Reading the interface between a minibinder and a DUF192 protein

The target is a DUF192 domain-containing protein from Pseudomonadota, or possibly one domain of it: MTIVSASFTKRAAICVALFAFAGASLPALREAGLLEFVTPAYAKMRRDKLTIEPAAGGQGHAFDIEVASSEQEKRLGLMYRTSIGESEGMLFPYGVEREISMWMHNTYISLDMVFIRANGTIARIEERAEPLSDRVISSRVAVAAVLELQAGTAARLGIKAGDKVIYPLFKGAKR

The starting binder has 78 residues: PPYEPPIVVESEEDIERLSDAELVEALHDHALENGVSPEDLAILARLALNYFGGATPEEKARIVEAAKRRLREWLAAQ

The two are predicted to dock like this:
Amino acid sequence: MTIVSASFTKRAAICVALFAFAGASLPALREAGLLEFVTPAYAKMRRDKLTIEPAAGGQGHAFDIEVASSEQEKRLGLMYRTSIGESEGMLFPYGVEREISMWMHNTYISLDMVFIRANGTIARIEERAEPLSDRVISSRVAVAAVLELQAGTAARLGIKAGDKVIYPLFKGAKR
Amino acid sequence: PPYEPPIVVESEEDIERLSDAELVEALHDHALENGVSPEDLAILARLALNYFGGATPEEKARIVEAAKRRLREWLAAQ
Repeated sequence: MTIVSASFTKRAAICVALFAFAGASLPALREAGLLEFVTPAYAKMRRDKLTIEPAAGGQGHAFDIEVASSEQEKRLGLMYRTSIGESEGMLFPYGVEREISMWMHNTYISLDMVFIRANGTIARIEERAEPLSDRVISSRVAVAAVLELQAGTAARLGIKAGDKVIYPLFKGAKR
Repeated sequence: PPYEPPIVVESEEDIERLSDAELVEALHDHALENGVSPEDLAILARLALNYFGGATPEEKARIVEAAKRRLREWLAAQ
């Protein structure tokens, strides 16, 4: 087998990690220092900004979000992540309203799930979803998007049902 | 993420239709069932997804076929 171009060390580390993935001795890779040669070149979803404004008025809360637009991006979501920042999130847009089911499959970090109507109104929040749980978490009503945030964000910032999400997808939040 | 029915790999046709992310998910789930620690699997899954994001189409095709071959080996061993 002939390997053409690219740093042999980086390719060797990536190939070993992929082949070892299915039953591997990860400690051996770690001990040999091979994992440090894998530079993160993330499959990057589009990034954007989003604000949540209290229904009662007052200070809005800004977030830097990733937008999971494609079917593949949605399926991946925040799977395998080890952390998410307190002002970061992921938006799962659908555009039209429907009942949406979420889960925490292969999701190692706890999350707040914010279910958002087409007009930008928060319909419901599932707080502190359990990591690695395959329990289905339903929006229970028709919604146009889900926003996933670091667990505890809704409680910390006082975000609740009835608040408005300001983002171009939603009718009342055109930008 | 949005709920999807779990990936079930029962045939070579199932393997051939997997997207890159579904392939990583299937390998992760199979390795977890075979006792690989969840912590190690999270690292491996992140490495695989990082590689797919940065690889040329030719590099990705070769690695994807190698990953599918691994999954076929597991299917055959069941």

The binder's N-terminal loop runs along the target strand from Ser101 to Trp103. Its second helix meets target Arg75, Tyr80, His105, Asn106 and Tyr108, while its third reaches from Tyr80 toward target Leu26, Val38 and Tyr42. All structures and outcomes here come from computation, so each verdict reflects a predicted interface and no measured affinity. Every trial starts from the running best and is compared with it.

Trial 1: what happens with P1W/P2W/E59I?

Prediction: The variant underperforms in silico and cannot be placed reliably on the target. Binder Pro1 had rested against target Met79 and Trp103, and Pro2 against Lys74, Phe92 and Met102. Binder Glu59, in helix 4, had no regular partner. Compact, rigid prolines may suit this strand better than bulky tryptophans.

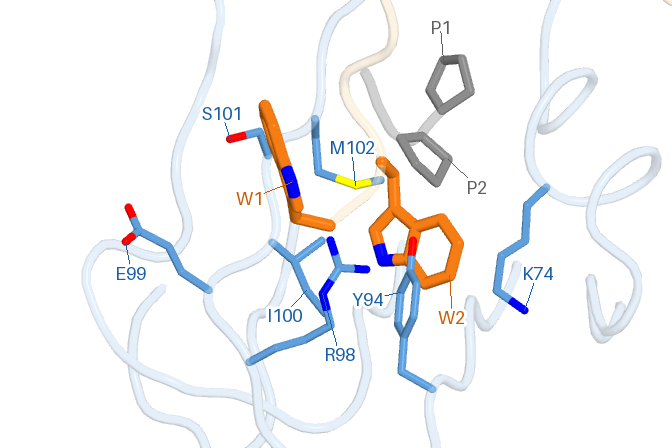
P1W/P2W is laid onto the earlier pose near target Lys74, Ser101 and Met102, with old side chains gray, new ones orange and target residues blue. In every panel, a dashed line is a polar contact in that particular model; some don't hold up in repeat predictions, and the text doesn't count them.

Trial 2: how does Y3S/P5I/A42G fare?

Prediction: It is inferior by the score, with an uncertain binding position. Binder Tyr3 had paired its backbone with target Ser101 and leaned on Trp103 and Val136. The binder's Pro5 backbone had hydrogen-bonded to target Arg75, and its Ala42 had touched Tyr108. Serine gives up aromatic surface and glycine may loosen helix 3, so several causes are plausible.

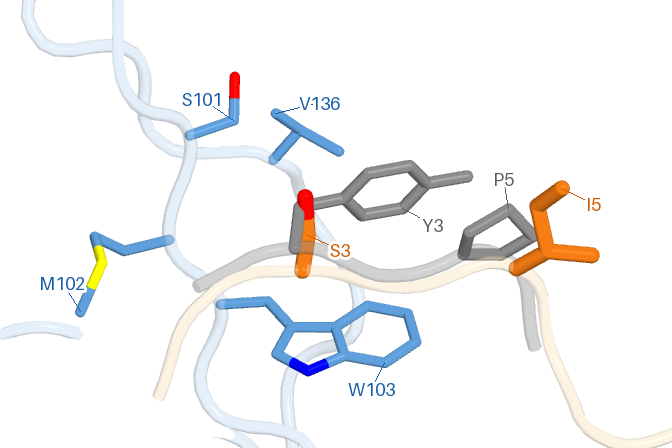
Y3S/P5I is shown with target Ser101, Trp103 and Val136.

Trial 3: what does A21V/N50Y do?

Prediction: This pair is predicted to strengthen binding greatly and becomes the running best. In helix 2, Ala21 had no lasting contact, whereas Val21 reaches target Arg75 and Leu76. Binder Glu22 gains a salt bridge to Arg75 as Pro5 loses its hydrogen bond there. In helix 3, Asn50 had lain against target Pro40 and Tyr42, while Tyr50 only grazes the area around Pro40. Valine's added nonpolar surface is a plausible explanation, but neither replacement is tested alone.

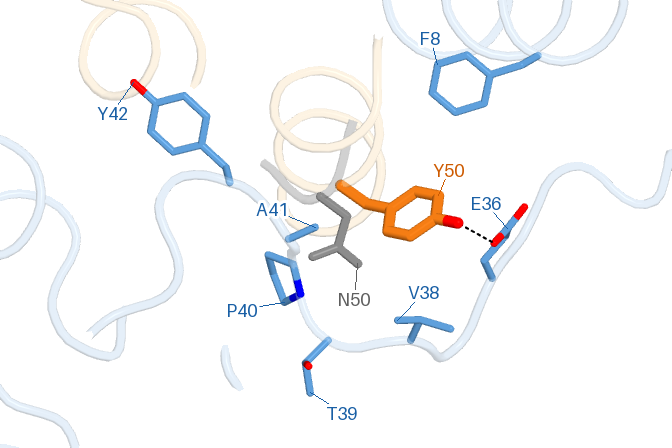
N50Y is shown with target Phe8, Pro40 and Tyr42.

Trial 4: does L44R/A45S/Y51A, all in helix 3, make a difference?

Prediction: It scores about level, and the running best stays. Leu44 had nestled against target Phe19 and Leu29, while arginine only brushes Phe19 and Leu26. Ser45 keeps target Tyr80 but loses Phe19, and position 51 trades target Ala12 for Ile14. A new salt bridge from binder Glu59 to target Arg11 may offset the lost packing.

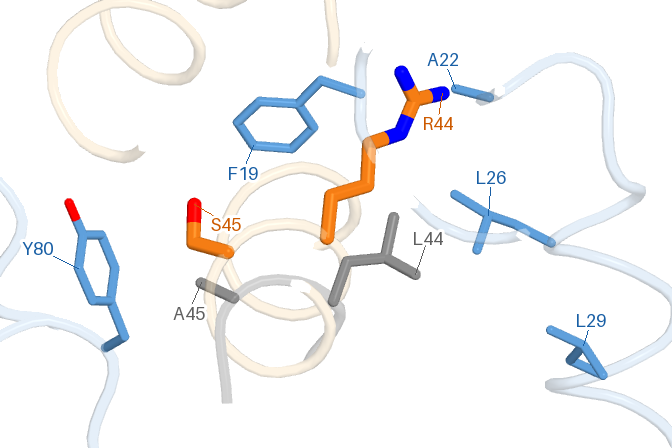
L44R/A45S appears with target Phe19, Leu29 and Tyr80.

Trial 5: what comes of I7P/A45R?

Prediction: Predicted affinity falls sharply. Ile7, in the binder's opening loop, had pressed against target Arg75, which proline scarcely reaches. The binder shifts, and its Glu4 replaces Glu22 in bridging to Arg75. Arg45 keeps alanine's target partners, Phe19 and Tyr80, so the disturbance around Arg75 is a reasonable suspect.

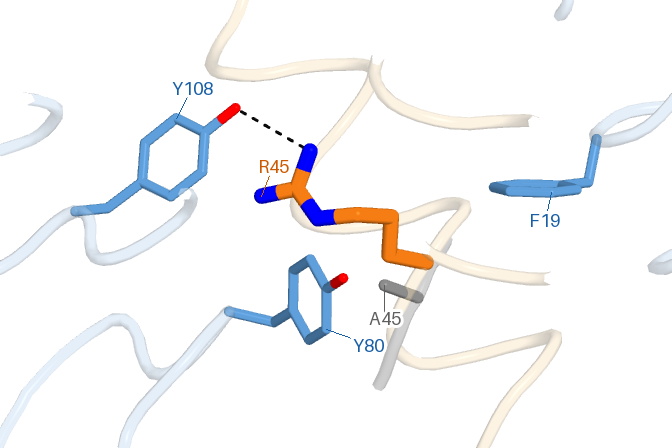
A45R appears with target Phe19, Tyr80 and Tyr108.

Trial 6: how does H28A/H30W, in helix 2, compare?

Prediction: It underperforms badly in silico, yielding no dependable complex. Binder His28 had sat among target Tyr80, Asn106 and Tyr108, hydrogen-bonding to Asn106 and Tyr108, while His30 had no consistent contact. Alanine offers neither a ring nor polar side-chain atoms, which could explain the loss, though the added tryptophan may also interfere.

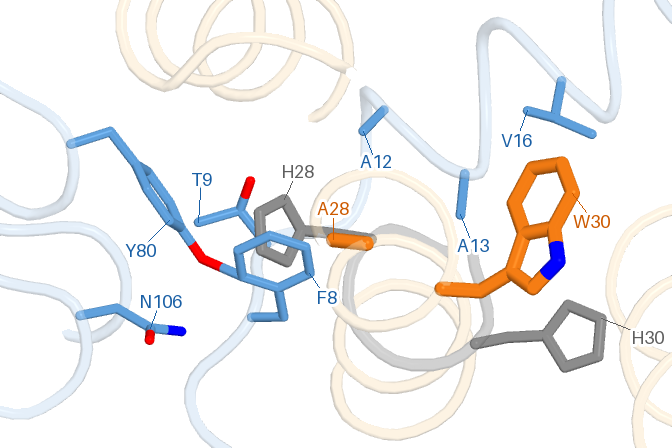
H28A/H30W is drawn with target Ala12, Val16, Tyr80 and Asn106.

Trial 7: what about D20G/V21L/D29T, in the same helix?

Prediction: These replacements are predicted to weaken binding. Gly20 loses a faint touch on target Gln72, Leu21 holds Leu76 but lets go of Arg75, and Thr29 lacks aspartate's hydrogen bonds to target His105 and Asn106. As the binder moves, its Glu25 also leaves His105. Erosion of this polar network probably contributes.

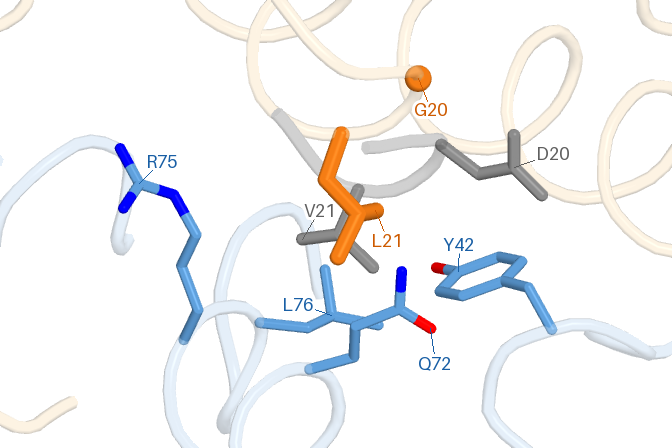
D20G/V21L is drawn with target Gln72, Arg75 and Leu76.

Trial 8: where does L27K/E59R/I63M land?

Prediction: It is inferior to the running best by the score. In helix 2, Leu27 had covered target Phe19 and Ala20, while lysine meets Phe21 in an altered pose. In helix 4, Glu59's hydrogen bond to target Thr9 and Ile63's contact with Val16 both disappear. The new side chains seem a poorer match for this largely nonpolar stretch.

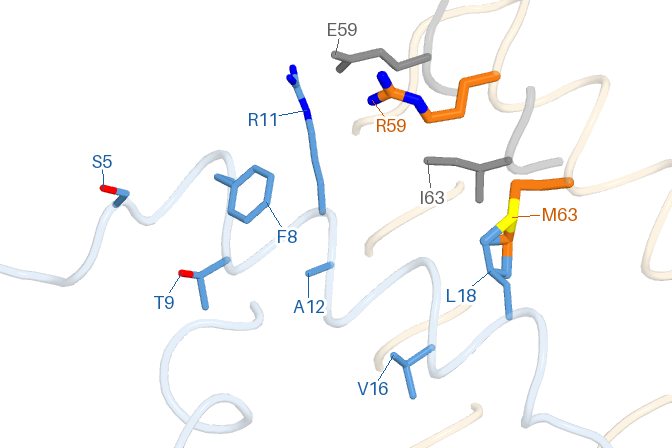
E59R/I63M is shown with target Thr9, Arg11 and Val16.

Trial 9: what is the effect of V24E/R46Q/L49F?

Prediction: There is a large fall in predicted affinity. All three original binder residues had contacted target Tyr80. Glu24 now keeps only target Phe19, Gln46 loses arginine's hydrogen bond to the Tyr80 backbone, and Phe49 retains Leu76 while giving up Pro40, Tyr42 and Tyr80. Uncovering Tyr80 and putting a charge in a nonpolar patch are both likely costs.

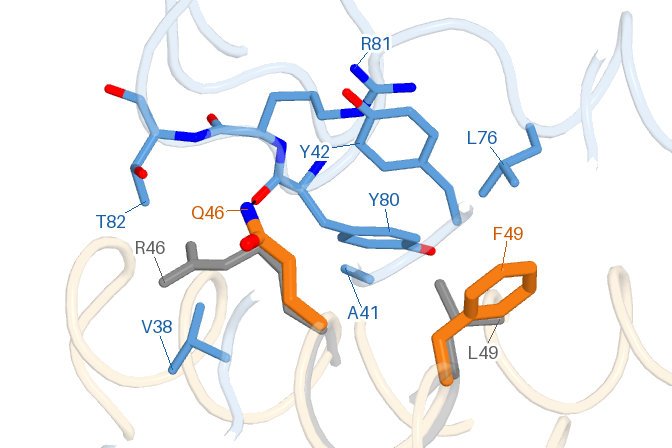
R46Q/L49F is shown with target Tyr42, Leu76 and Tyr80.

Trial 10: how does the binder respond to I7Y/H28F?

Prediction: The variant is far inferior by the score, and its placement is unresolved. Phenylalanine keeps a ring at position 28 but cannot reproduce histidine's hydrogen bonds to target Asn106 and Tyr108. A ring alone may be insufficient, although tyrosine could also fit poorly where binder Ile7 met target Arg75.

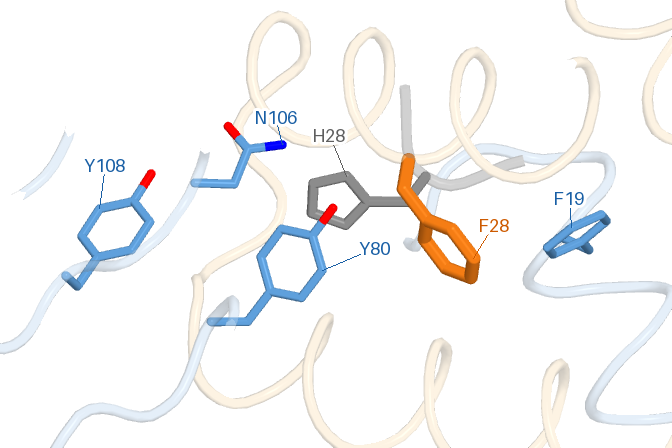
H28F appears with target Tyr80, Asn106 and Tyr108.

Trial 11: what follows from L27K/F52K/R70F?

Prediction: Binding is predicted to weaken greatly. The binder repositions, with Lys27 on target Cys15 instead of leucine's Phe19 and Ala20. In helix 3, Lys52 loses light contacts with target Val16 and Tyr42. In helix 4, Phe70 only skims target Ala20 and Phe21, where arginine had packed. Lysines may be unwelcome beside these nonpolar surfaces, but their share of the loss is unknown.

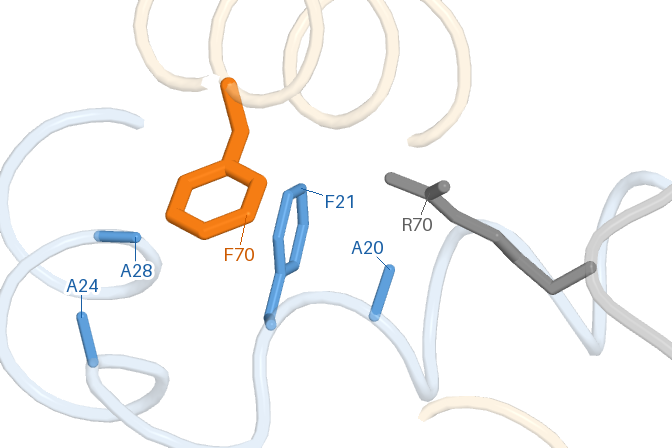
R70F appears near target Ala20 and Phe21, with the old binder laid onto the new pose.

Trial 12: how does E25V/R46Y perform?

Prediction: It underperforms in silico. Binder Glu25 had formed a salt bridge with target Arg75 and a hydrogen bond with His105, and valine's side chain can make neither. Tyr46 has no stable contact where arginine had held target Tyr80. A new bridge from binder Glu4 to Arg75 apparently does not compensate.

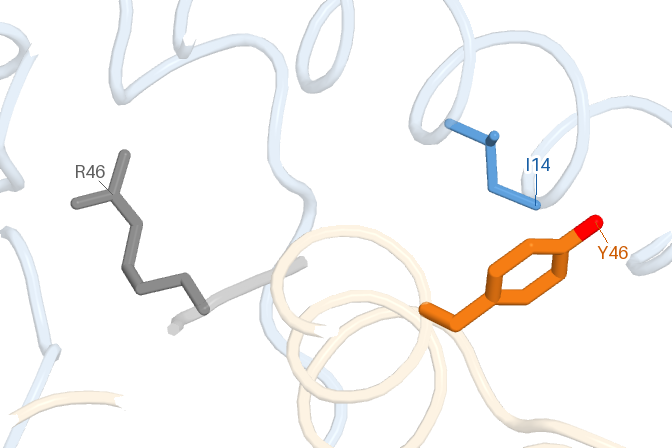
R46Y is drawn with target Ile14, the old binder overlaid on the new pose.

Trial 13: what does I7P/V21A/L49Q bring?

Prediction: Predicted affinity falls steeply, and no trustworthy arrangement emerges. Binder Ile7 and Val21 had both leaned on target Arg75, while Leu49 had spanned target Pro40, Tyr42, Leu76 and Tyr80. Smaller or more polar side chains probably strip away too much packing at once.

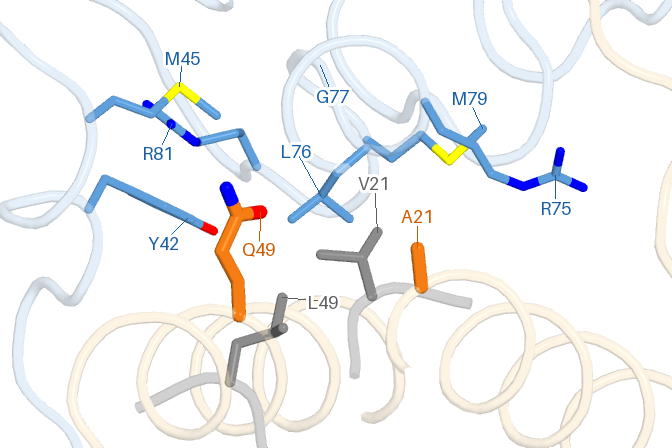
V21A/L49Q is drawn with target Tyr42, Arg75 and Leu76.

Trial 14: how does L44R/I63F fare?

Prediction: Predicted affinity is essentially unchanged, and the pair is not kept. In a shifted pose, Arg44 exchanges leucine's target partners, Phe19 and Leu29, for Ala20 and Phe21, hydrogen-bonding to the Ala20 backbone. Phe63 loses isoleucine's contact with target Val16. Together with trial 4, this suggests that position 44 tolerates arginine.

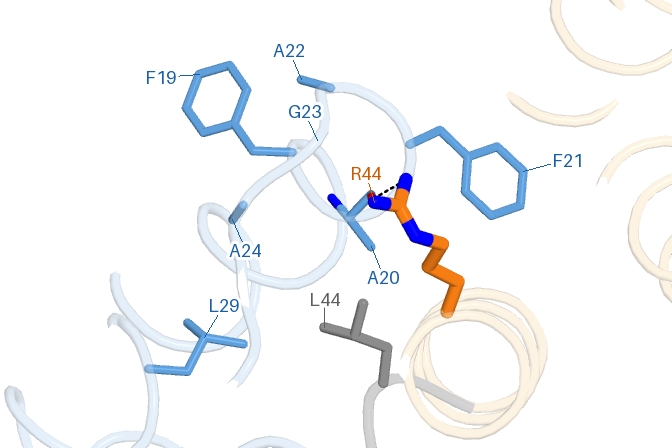
L44R is shown with target Phe19, Ala20, Phe21 and Leu29.

Trial 15: what happens with V36A/D40Y/A45R?

Prediction: The variant outperforms the running best in silico and takes its place. Where Ala45 had touched target Phe19 and Tyr80, arginine hydrogen-bonds to the backbones of Tyr80 and Arg81 and lies against Tyr80 and Tyr108. Loop residue Ala36 loses valine's contact with target Ala22, and Tyr40 only brushes Leu26, where aspartate had packed. The binder shifts, adding a hydrogen bond from its Pro2 backbone to target Trp103. Arginine's reach and hydrogen-bond donors seem well suited here, but the same replacement accompanies a large loss in trial 5, so any benefit appears to depend on its companions.

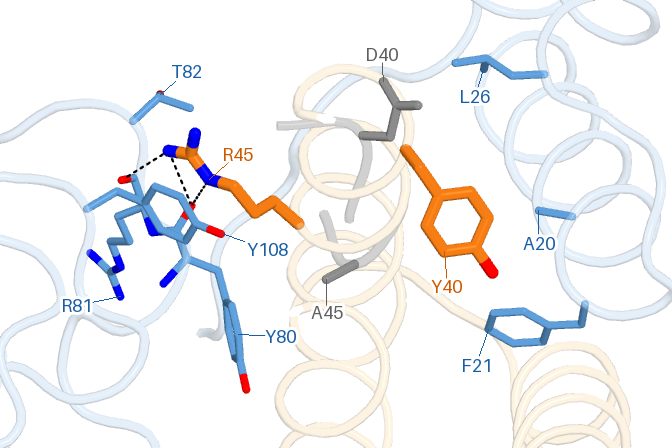
D40Y/A45R is shown with target Leu26, Tyr80, Arg81 and Tyr108.

The best design overall carries A21V/V36A/D40Y/A45R/N50Y, from trials 3 and 15. It is far superior to the start by the score, and its interface is modelled with confidence. Its sequence is: PPYEPPIVVESEEDIERLSDVELVEALHDHALENGASPEYLAILRRLALYYFGGATPEEKARIVEAAKRRLREWLAAQ

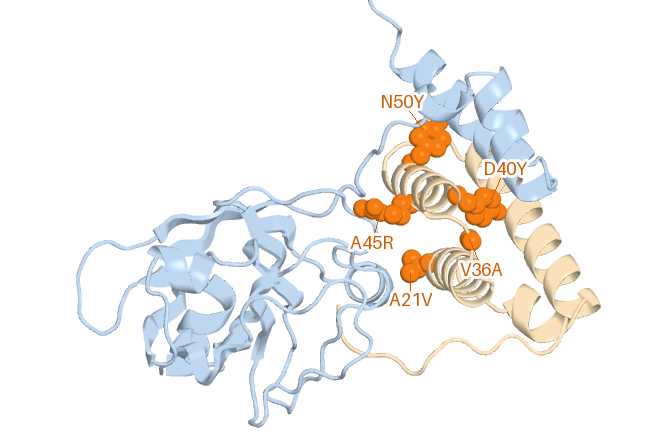
The whole final complex shows the target in pale blue, the binder in pale orange and the side chains changed from the start as orange spheres.

What does this target want from a binder? The predictions favor close packing around target Arg75 and Tyr80. Branched nonpolar side chains at binder positions 7 and 21 lie against Arg75, while glutamates at 22 and 25 complement its charge. Aliphatic Val24 and Leu49 cover Tyr80, and a long hydrogen-bond donor such as Arg45 can reach the backbone there when the pose allows.

They also favor a polar ring at binder position 28 and an aspartate at 29, together serving target His105, Asn106 and Tyr108. Compact prolines at 1 and 2 and an aromatic residue at 3 suit the target strand. Position 44 looks more permissive, and the retained Ala36, Tyr40 and Tyr50 make no firm contacts that explain the gains.

The predictions argue against proline at binder position 7, charges at 24 or 27, and replacements that remove the hydrogen bonds at 25, 28 or 29. Because every trial combines replacements, each of these preferences remains an inference.